The surface this antibody covers on 7,8-dihydroneopterin aldolase from Synechococcus is made mostly of two loops and a helix. One loop offers small nonpolar side chains and aromatic rings, the other carries a pair of arginines, and the helix presents several acidic groups. All structures and binding outcomes here are computed, not measured.

Target: MSQTRLVLRGLSFHAHHGYRPEEALLGARFVVDVELQLALVPQEDDLAHTVDYAQVYEAVREEVTQQRYRLIETLADRIAERLWQSYPQVEALTVRVHKPQAPLPGLFDDVYVEIVRHRSSNS

Starting antibody Fv: VH: QVQLVQSGAEVKKPGSSVKVSCKASGYTFSKYFIHWVRQAPGQGLEWMGEIIALFRRLDYNQRFKGRVTITADESTSTAYMELSSLRSEDTAVYYCARAEDSYYGSLDIWGQGTLVTVSS VL: DIVMTQTPLSLSVTPGQPASISCRSSQSIQVDDIFTFLHWYLQKPGQSPQLLIYEASKRFSGVPDRFSGSGSGTDFTLKISRVEAEDVGVYYCMQSFTIPPTFGQGTKLEIK

Modelled complex:
């Protein structure tokens, strides 16, 4: 049996997350990656058990753009929790929230947080 | 029911330290900030610092630079605030309070307060 | 630090009459007309503070509807439409926009 992984990579938004007041006022670009590991379902024409990626995108967009958090860890946790609760067929998920414009001294490409969850059903 | 229960009142001498505990119940302790706020007799409220255990994030009011240490123990759902090098002006009621990092940052649940008296 | 200034510092009200408390921040504590980082607390005599209003205008669970909040930018108001004896205490505004969060000086409400 094969495994299915649904990936939404590089979802880019303007939002106002951050600890500093200038971040709240100006906003910044945030990038979200979502990886969903699906349980195998041996069905010929019944693909209705797959996850609708348009709904996943909209859930992520809502969490990123309609809320403000001081910590990107909180944002990542909220996205992960919402997807986890909405899709019980998902065996594992990874959520990454990138903040490439993090207010750090020096040169760097990216800063991100990663949340990984697994269902503990098989023991 | 959600509540925060603090340790009892303390009398301390100048130069010593005090450690106040704040035990949480009725919610997932590690996912919320615990803030520390103090109130000197007859005075207003002064924020001291915060911690969120899940992400191991903390911050302090720079006014207390080097004197305050905030910790959390997830296994007991208890936050601690330790204030060192005590002076008479540190006499106050010390509160812990809970906040979600989401959209409002408000302090929705408060402990009962711990009176710390610093006298020679 | 953002300075929060309350007026009046003391207020004496006949039961059943309205009361109004002002809070002003030294800079805007609102983002995009969507997020407002201003909260109101009541500290009754001998008690811990309790949350009344969050995000300028939203009543916390269990708070009577005679309490209302309004304002934007730097200017905020807490109103009590009909003061009752249980409303006695000190009212504080707080901003949570920046670290450190800061409180107003407090407004003592008394019944005359």
């Amino acid at each position: 049996m094969s495994q299915t992984r649904l990936v939404l990579r590089g979802l880019s938004f303007h939002a106002h997350h951050g600890y500093r007041p200038e971040e709240a006022l100006l906003g910044a670009r945030f990038v979200v990656d979502v990886e969903l590991q699906l349980a195998l379902v041996p069905q010929e024409d019944d693909l209705a058990h797959t996850v609708d990626y348009a709904q996943v995108y909209e859930a992520v967009r809502e969490e990123v753009t309609q809320q403000r958090y001081r910590l990107i860890e909180t944002l990542a946790d909220r996205i992960a929790e919402r997807l986890w609760q909405s899709y019980p067929q998902v065996e594992a998920l990874t959520v990454r929230v990138h903040k490439p414009q993090a207010p750090l001294p020096g040169l760097f490409d990216d800063v991100y947080v990663e949340i990984v969850r697994h269902r503990s059903s098989n023991s | 029911q959600v509540q925060l229960v603090q340790s009892g009142a303390e009398v301390k001498k100048p130069g010593s330290s005090v450690k106040v505990s704040c035990k949480a119940s009725g919610y997932t302790f590690s996912k919320y900030f615990i803030h520390w706020v103090r109130q000197a007799p007859g005075q207003g409220l002064e924020w001291m610092g915060e911690i969120i255990a899940l992400f191991r994030r903390l911050d302090y009011n720079q006014r207390f630079k080097g004197r305050v240490t905030i910790t959390a123990d997830e296994s007991t759902s208890t936050a601690y605030m330790e204030l060192s090098s005590l002076r008479s002006e540190d006499t106050a009621v010390y509160y812990c309070a809970r906040a979600e990092d989401s959209y409002y940052g408000s302090l929705d649940i408060w402990g009962q307060g711990t009176l710390v008296t610093v006298s020679s | 630090d953002i300075v929060m200034t309350q007026t009046p510092l003391s207020l004496s009200v006949t039961p059943g009459q309205p009361a109004s408390i002002s809070c002003r921040s030294s800079q805007s504590i609102q983002v995009d007309d969507i997020f407002t980082f201003l909260h109101w607390y009541l500290q009754k005599p001998g008690q811990s503070p309790q949350l009344l209003i969050y995000e300028a205008s939203k009543r916390f669970s269990g708070v009577p509807d005679r309490f209302s909040g309004s304002g934007s930018g730097t200017d905020f108001t807490l109103k009590i439409s009909r003061v009752e004896a249980e409303d006695v205490g000190v009212y504080y505004c707080m901003q949570s926009f920046t670290i450190p969060p800061t409180f107003g000086q407090g407004t003592k409400l008394e019944i005359k």

Numbering runs sequentially along each chain, without an antibody scheme. Binder residues are marked heavy or light, and unmarked residues belong to the target. Each round edits the best design so far, called the reference.

Round 1. Do heavy R57->S and light F37->Y reduce affinity for the target?

Result: Yes, predicted affinity falls, and the reference stays. Heavy R57 lies against L71 and forms a salt bridge with E73, while light F37 rests on R68. The variant cannot be placed reliably. Losing the bridge is a plausible cost, though either edit could be responsible.

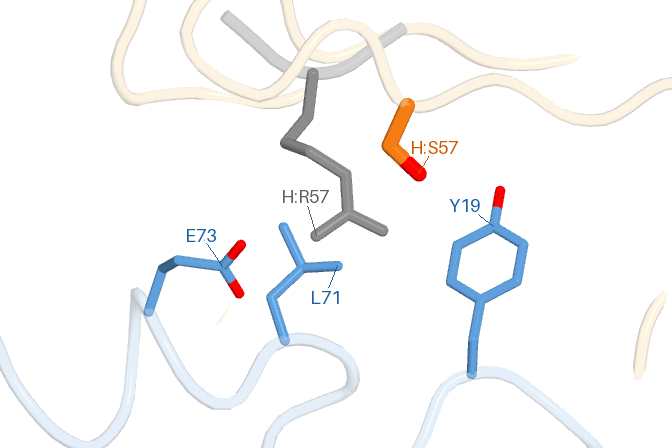
Heavy R57->S near target Y19, L71 and E73, with the old side chain gray, the new one orange and target residues blue. These views use one predicted model apiece and draw its polar contacts as dashes; a bond that most other predictions lack is treated as absent in the text.

Round 2. Do heavy E50->H, heavy R57->A, light D32->N and light F37->V sacrifice binding strength?

Result: Yes, modelled strength is sacrificed. No dependable pose emerges, but the edits remove heavy E50, which hydrogen-bonds to Y19 and pairs with R70, along with both side chains changed in round 1. Light D32 only grazes H16. Giving up two salt bridges probably matters.

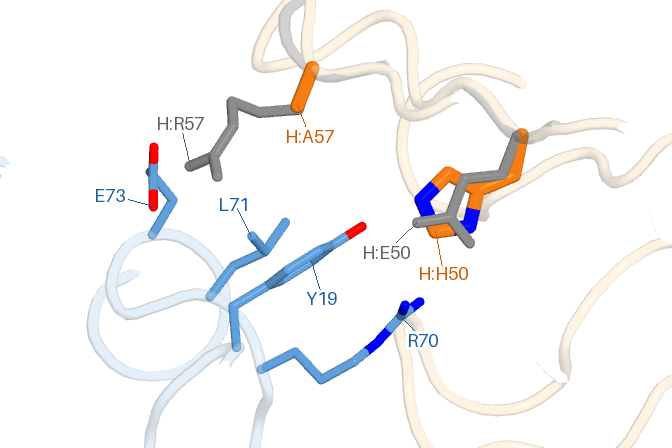
Heavy R57->A and heavy E50->H, overlaid on the earlier pose, near target Y19, R70, L71 and E73.

Round 3. Would light V31->Y and light F35->Q hurt how the binder sticks?

Result: Yes, they are predicted to hurt. In the reference, light V31 meets A24 and light F35 lies against R68. The variant's placement is uncertain. Tyrosine may crowd the small alanine, and glutamine lacks the aromatic face that suits an arginine.

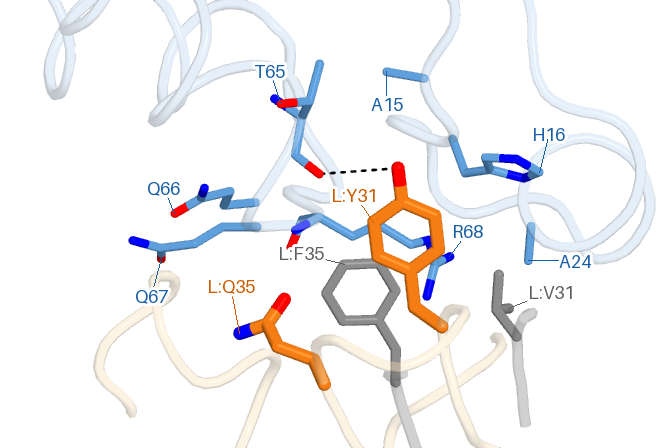
Light V31->Y and light F35->Q near target H16, A24, Q67 and R68.

Round 4. Do heavy D101->P and heavy S102->R undermine what the reference does well?

Result: Yes, they undermine predicted binding, leaving no trustworthy pose. Heavy S102 touches Y69, while heavy D101 pairs with R70 and hydrogen-bonds to T74 and the backbone of R70 and L71. Proline cannot reproduce that network, making it the likelier culprit.

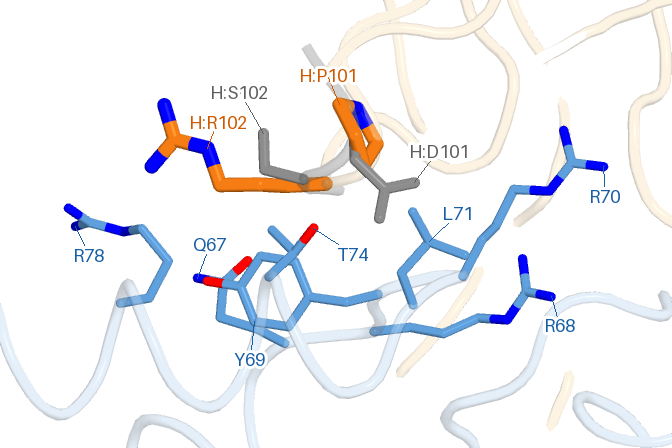
Heavy D101->P and heavy S102->R near target Y69, R70, L71 and T74.

Round 5. What consequence do heavy K31->R, heavy L54->K, heavy Y103->R and light T98->D have for binding?

Result: Predicted binding becomes stronger, and all four edits enter the reference. Heavy R31 keeps the lysine's salt bridge to D77 and adds one to E81, although it remains near the positive R117. Heavy K54 also pairs with D77, where leucine had no stable contact.

Heavy 103 still has no consistent partner, light 98 stays against P21, and light I99 loses its packing with Y19. Better charge matching along the acidic helix is the likely explanation, but no edit is tested alone.

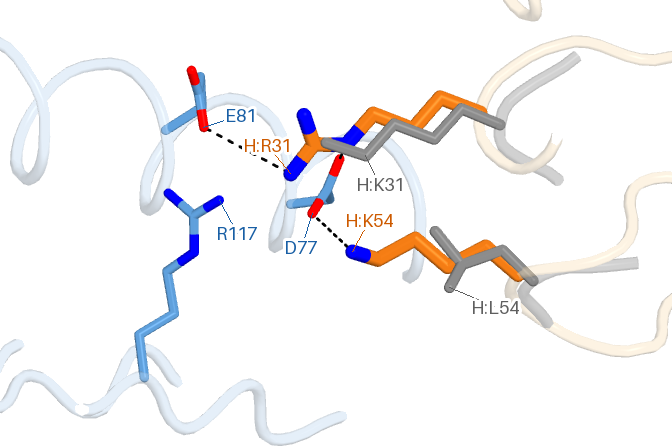
Heavy K31->R and heavy L54->K near target D77, E81 and R117.

Round 6. Do heavy G105->D and light V31->I reduce affinity?

Result: No, computed affinity stays about the same, and the reference is kept. Heavy D105 creates a salt bridge to R70, and light I31 adds H16 to the valine's contacts with A24 and L25. Meanwhile, heavy D59 stops packing against Y19 and heavy D101 loses its bond to the L71 backbone. Gains and losses may cancel.

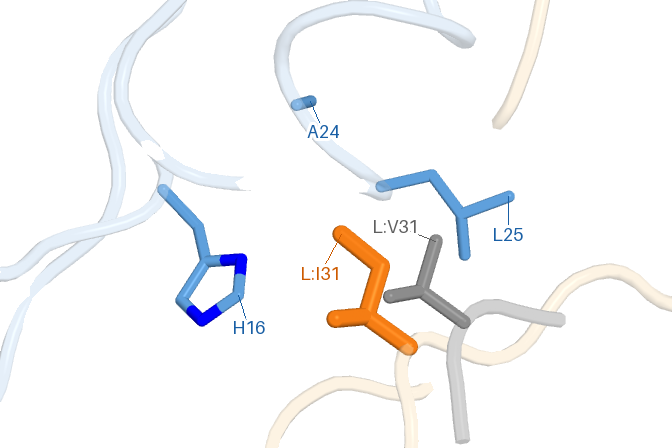
Light V31->I near target H16, A24 and L25.

Round 7. Do heavy Y104->Q and light I99->P sacrifice binding strength?

Result: No, predicted strength improves, and both edits carry forward. Where tyrosine made no lasting contact, heavy Q104 lies against R68 and hydrogen-bonds to its side chain and backbone. A flexible amide can both donate and accept hydrogen bonds, which may explain the fit. Light P99 merely trades glancing contacts with Y19 and R70 for one with P21, though it could also affect loop shape.

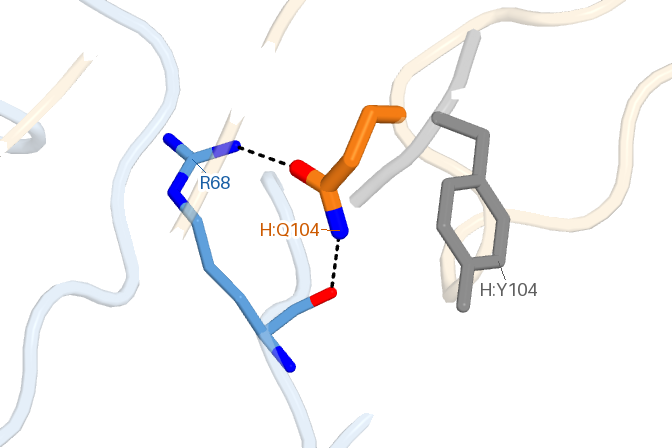
Heavy Y104->Q near target R68.

Round 8. Would heavy G105->D and light P101->L hurt how the binder sticks?

Result: Yes, they are expected to hurt. Heavy D105 again pairs with R70, but heavy D101 loses its packing there and its bonds to the R70 and L71 backbone. The new acid may disturb the established network. Light 101 has no regular target contact before or after, so any effect there is probably indirect.

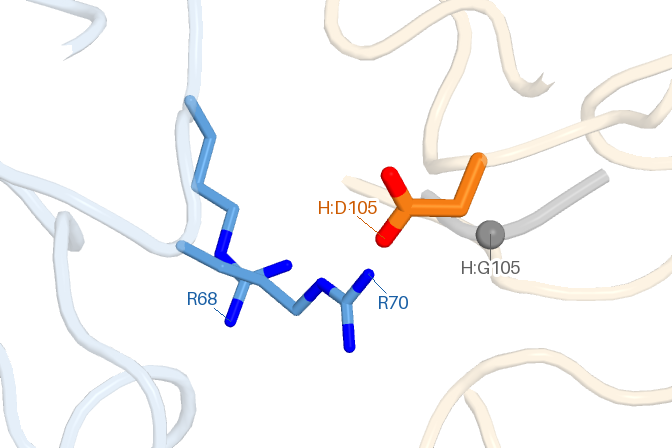
Heavy G105->D near target R68 and R70.

Round 9. Do heavy F33->L, heavy F55->K, heavy D101->F and light F37->W undermine what the reference does well?

Result: Yes, predicted binding is far worse. In the reference, heavy F33 covers R70 and L71, heavy F55 lies across E73, T74 and D77, and light F37 meets R68. These all change along with the hydrogen-bonding heavy D101, and without a reliable pose the damage cannot be apportioned.

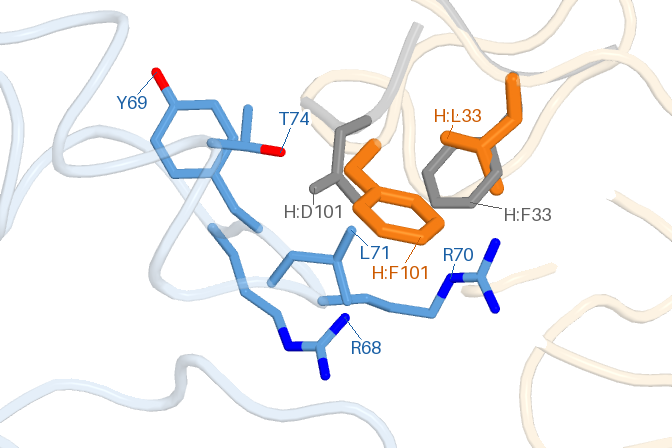
Heavy D101->F and heavy F33->L, overlaid on the earlier pose, near target Y69, R70, L71 and T74.

Round 10. What do heavy R31->Y, heavy I52->V, heavy E100->W and light F97->W do to binding?

Result: Modelled binding becomes weaker. Heavy Y31 touches D77 but gives up the bridges to D77 and E81, and heavy W100 replaces a bridge to R78 with packing against T74 and R78. D77 also loses its bridge to heavy K54 and its contact with heavy F55.

Light W97 adds A24 to P21 and L25, heavy S102 gains a hydrogen bond to Q67, and heavy 52 still just brushes L71. These additions apparently cannot repay the lost charge pairs.

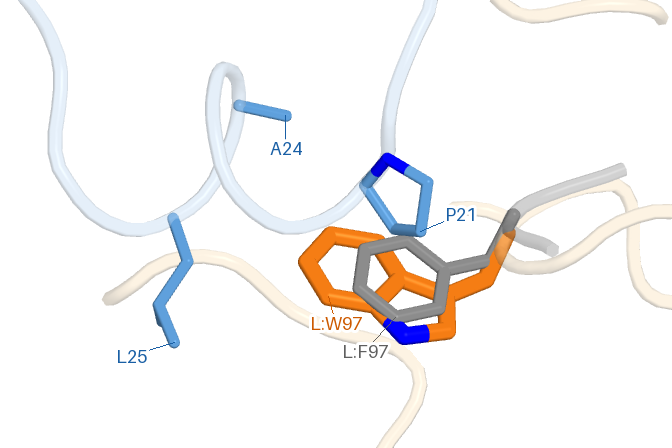
Light F97->W near target P21, A24 and L25.

Round 11. Do heavy G105->D and light V31->I, repeated on the current reference, reduce affinity?

Result: Yes, this time predicted affinity drops. Heavy D105 bridges to R70, while light I31 gains H16 but loses L25. Heavy D101 gives up its R70 backbone bond and pairs with R78 in place of heavy E100, and heavy D59 loses packing with Y19. New contacts from heavy R31 to D77 and light F35 to Q66 seem insufficient. Edits that were neutral in round 6 can cost something in another background.

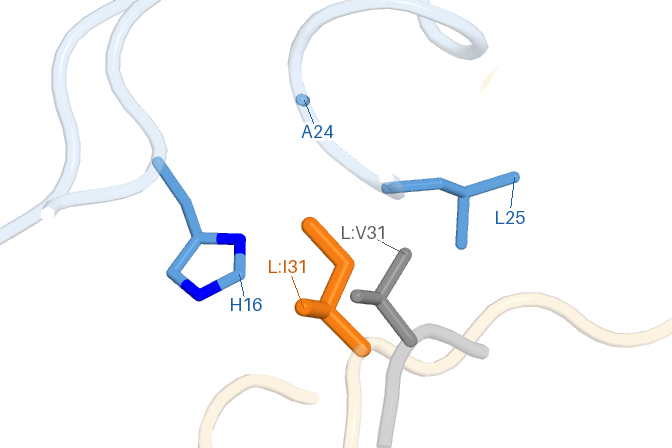
Light V31->I beside target H16, A24 and L25.

Round 12. Do light F35->Y and light P99->Y sacrifice binding strength?

Result: No, computed strength is roughly preserved, and the reference stands. Light Y35 keeps the ring's contacts with H16 and R68. Light Y99 goes well beyond proline's faint touch on P21, resting against Y19 and hydrogen-bonding to Y19 and R70. The contacts do not explain why this brings no gain.

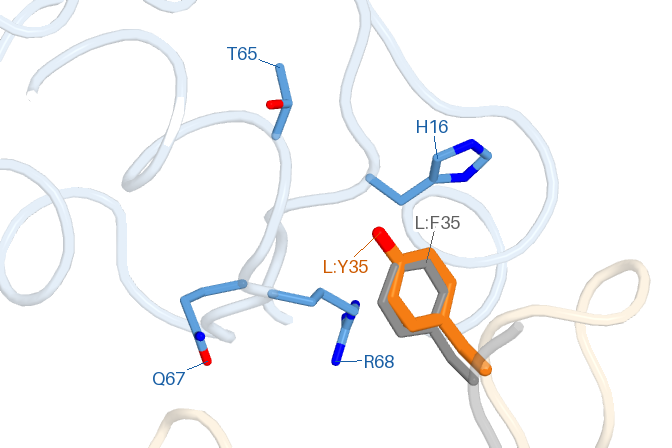
Light F35->Y near target H16, T65, Q67 and R68.

Round 13. Would heavy R31->Y and heavy D101->Y hurt how the binder sticks?

Result: Yes, they are predicted to hurt badly, and the variant has no credible placement. Tyrosine cannot supply the charge that heavy R31 offers D77 and E81, and it is probably too bulky for the spot where heavy D101 meets the target backbone.

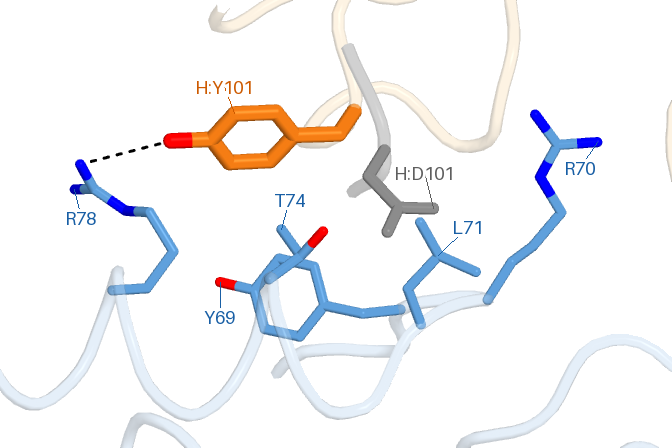
Heavy D101->Y near target Y69, R70, L71 and T74.

Round 14. Do heavy H35->Q and heavy S102->Y undermine what the reference does well?

Result: Yes, they undermine modelled binding. Heavy 35 only skims R70 either way, and heavy Y102 reaches Q67 as well as Y69. Next door, heavy D101 gains a salt bridge to R70 but loses its bond to that residue's backbone and its packing against Y69 and R70. The ring may unseat its neighbour.

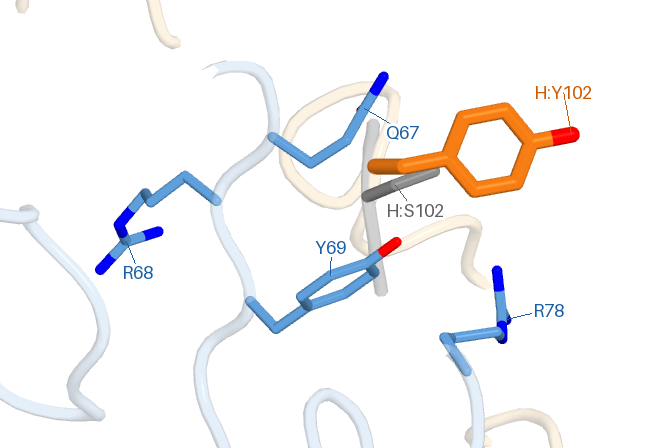
Heavy S102->Y near target Q67, R68, Y69 and R78.

Round 15. What consequence do heavy D101->A and light P99->E have for binding?

Result: Predicted binding becomes weaker. Heavy A101 retains only the Y69 contact, with none of the aspartate's hydrogen bonds, and heavy S102 slips off Y69. Light E99 gains a salt bridge to R70, which seems a poor substitute for that network.

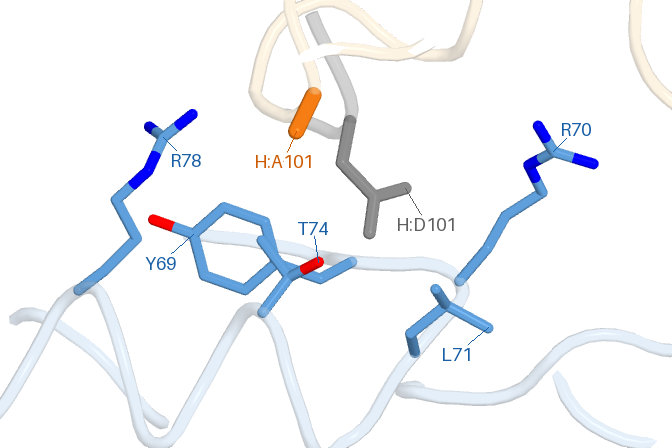
Heavy D101->A near target Y69, R70, L71 and T74.

Round 16. Do heavy S102->R and light I34->L reduce affinity?

Result: No, they raise predicted affinity, and both join the reference. Heavy R102 contacts Y69 as serine did, while light L34 reaches H16, where isoleucine had no settled contact. Either the added packing or arginine's longer reach along the ring could help. Heavy S102->R also appeared in round 4, which strengthens the suspicion against that round's proline.

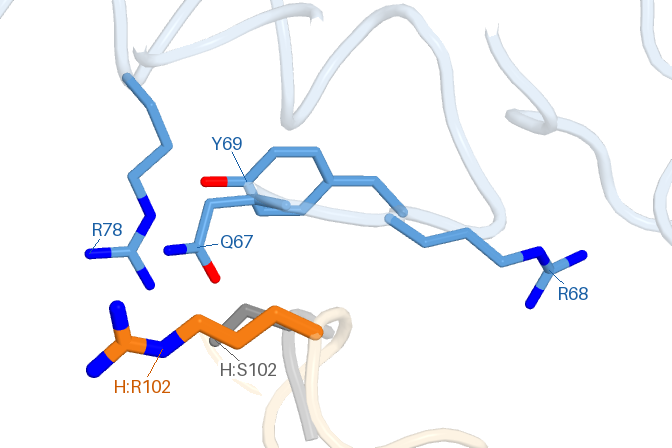
Heavy S102->R near target Q67, R68, Y69 and R78.

Round 17. Do heavy R102->Y and light F35->V sacrifice binding strength?

Result: Yes, a great deal of predicted strength is lost. Heavy Y102 adds Q67 and R78 to its Y69 contact, and heavy E50 gains packing with Y19. However, light V35 keeps R68 but loses H16, heavy F33 comes off R70, and heavy K54 no longer packs against D77. A smaller light side chain and a bulky heavy ring may together disturb the fit.

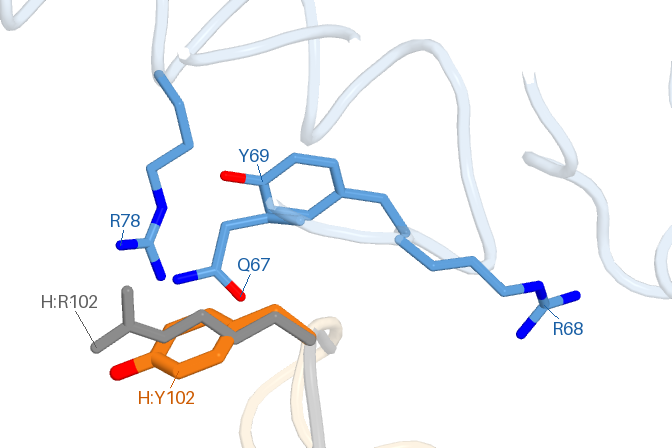
Heavy R102->Y near target Q67, R68, Y69 and R78.

The best design is the reference from round 16: VH: QVQLVQSGAEVKKPGSSVKVSCKASGYTFSRYFIHWVRQAPGQGLEWMGEIIAKFRRLDYNQRFKGRVTITADESTSTAYMELSSLRSEDTAVYYCARAEDRRQGSLDIWGQGTLVTVSS VL: DIVMTQTPLSLSVTPGQPASISCRSSQSIQVDDLFTFLHWYLQKPGQSPQLLIYEASKRFSGVPDRFSGSGSGTDFTLKISRVEAEDVGVYYCMQSFDPPPTFGQGTKLEIK

It carries heavy K31->R, heavy L54->K, heavy S102->R, heavy Y103->R and heavy Y104->Q, plus light I34->L, light T98->D and light I99->P. Its predicted binding is far better than the starting design's, with moderate confidence in the modelled interface.

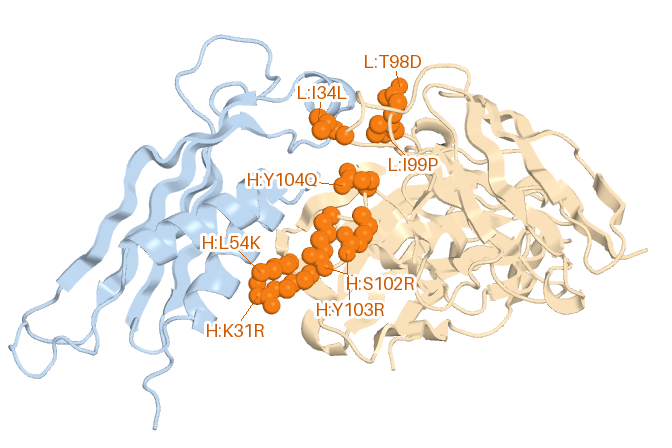
The final complex, with the target pale blue, the binder pale orange and side chains that differ from the start as orange spheres.

What does this target want? The predictions favor an aspartate at heavy 101, bonded to T74 and the R70 and L71 backbone. Every variant replacing it fares worse, though always alongside other edits. They also favor positive side chains at heavy 31, 54 and 57 facing the helix's E73, D77 and E81, an acid at heavy 50 for Y19 and R70, glutamine at heavy 104 for R68, and arginine at heavy 102 beside Y69.

Around these polar contacts, the favored design keeps aromatic rings at heavy 33 and 55 and light 35 and 37, with modest aliphatic side chains at light 31 and 34 against A24, L25 and H16. The predictions argue against trading salt bridges for bulky rings, placing tyrosine at heavy 102, or adding an acid at heavy 105. An extra contact appears to be worth little when it displaces those already holding the interface together.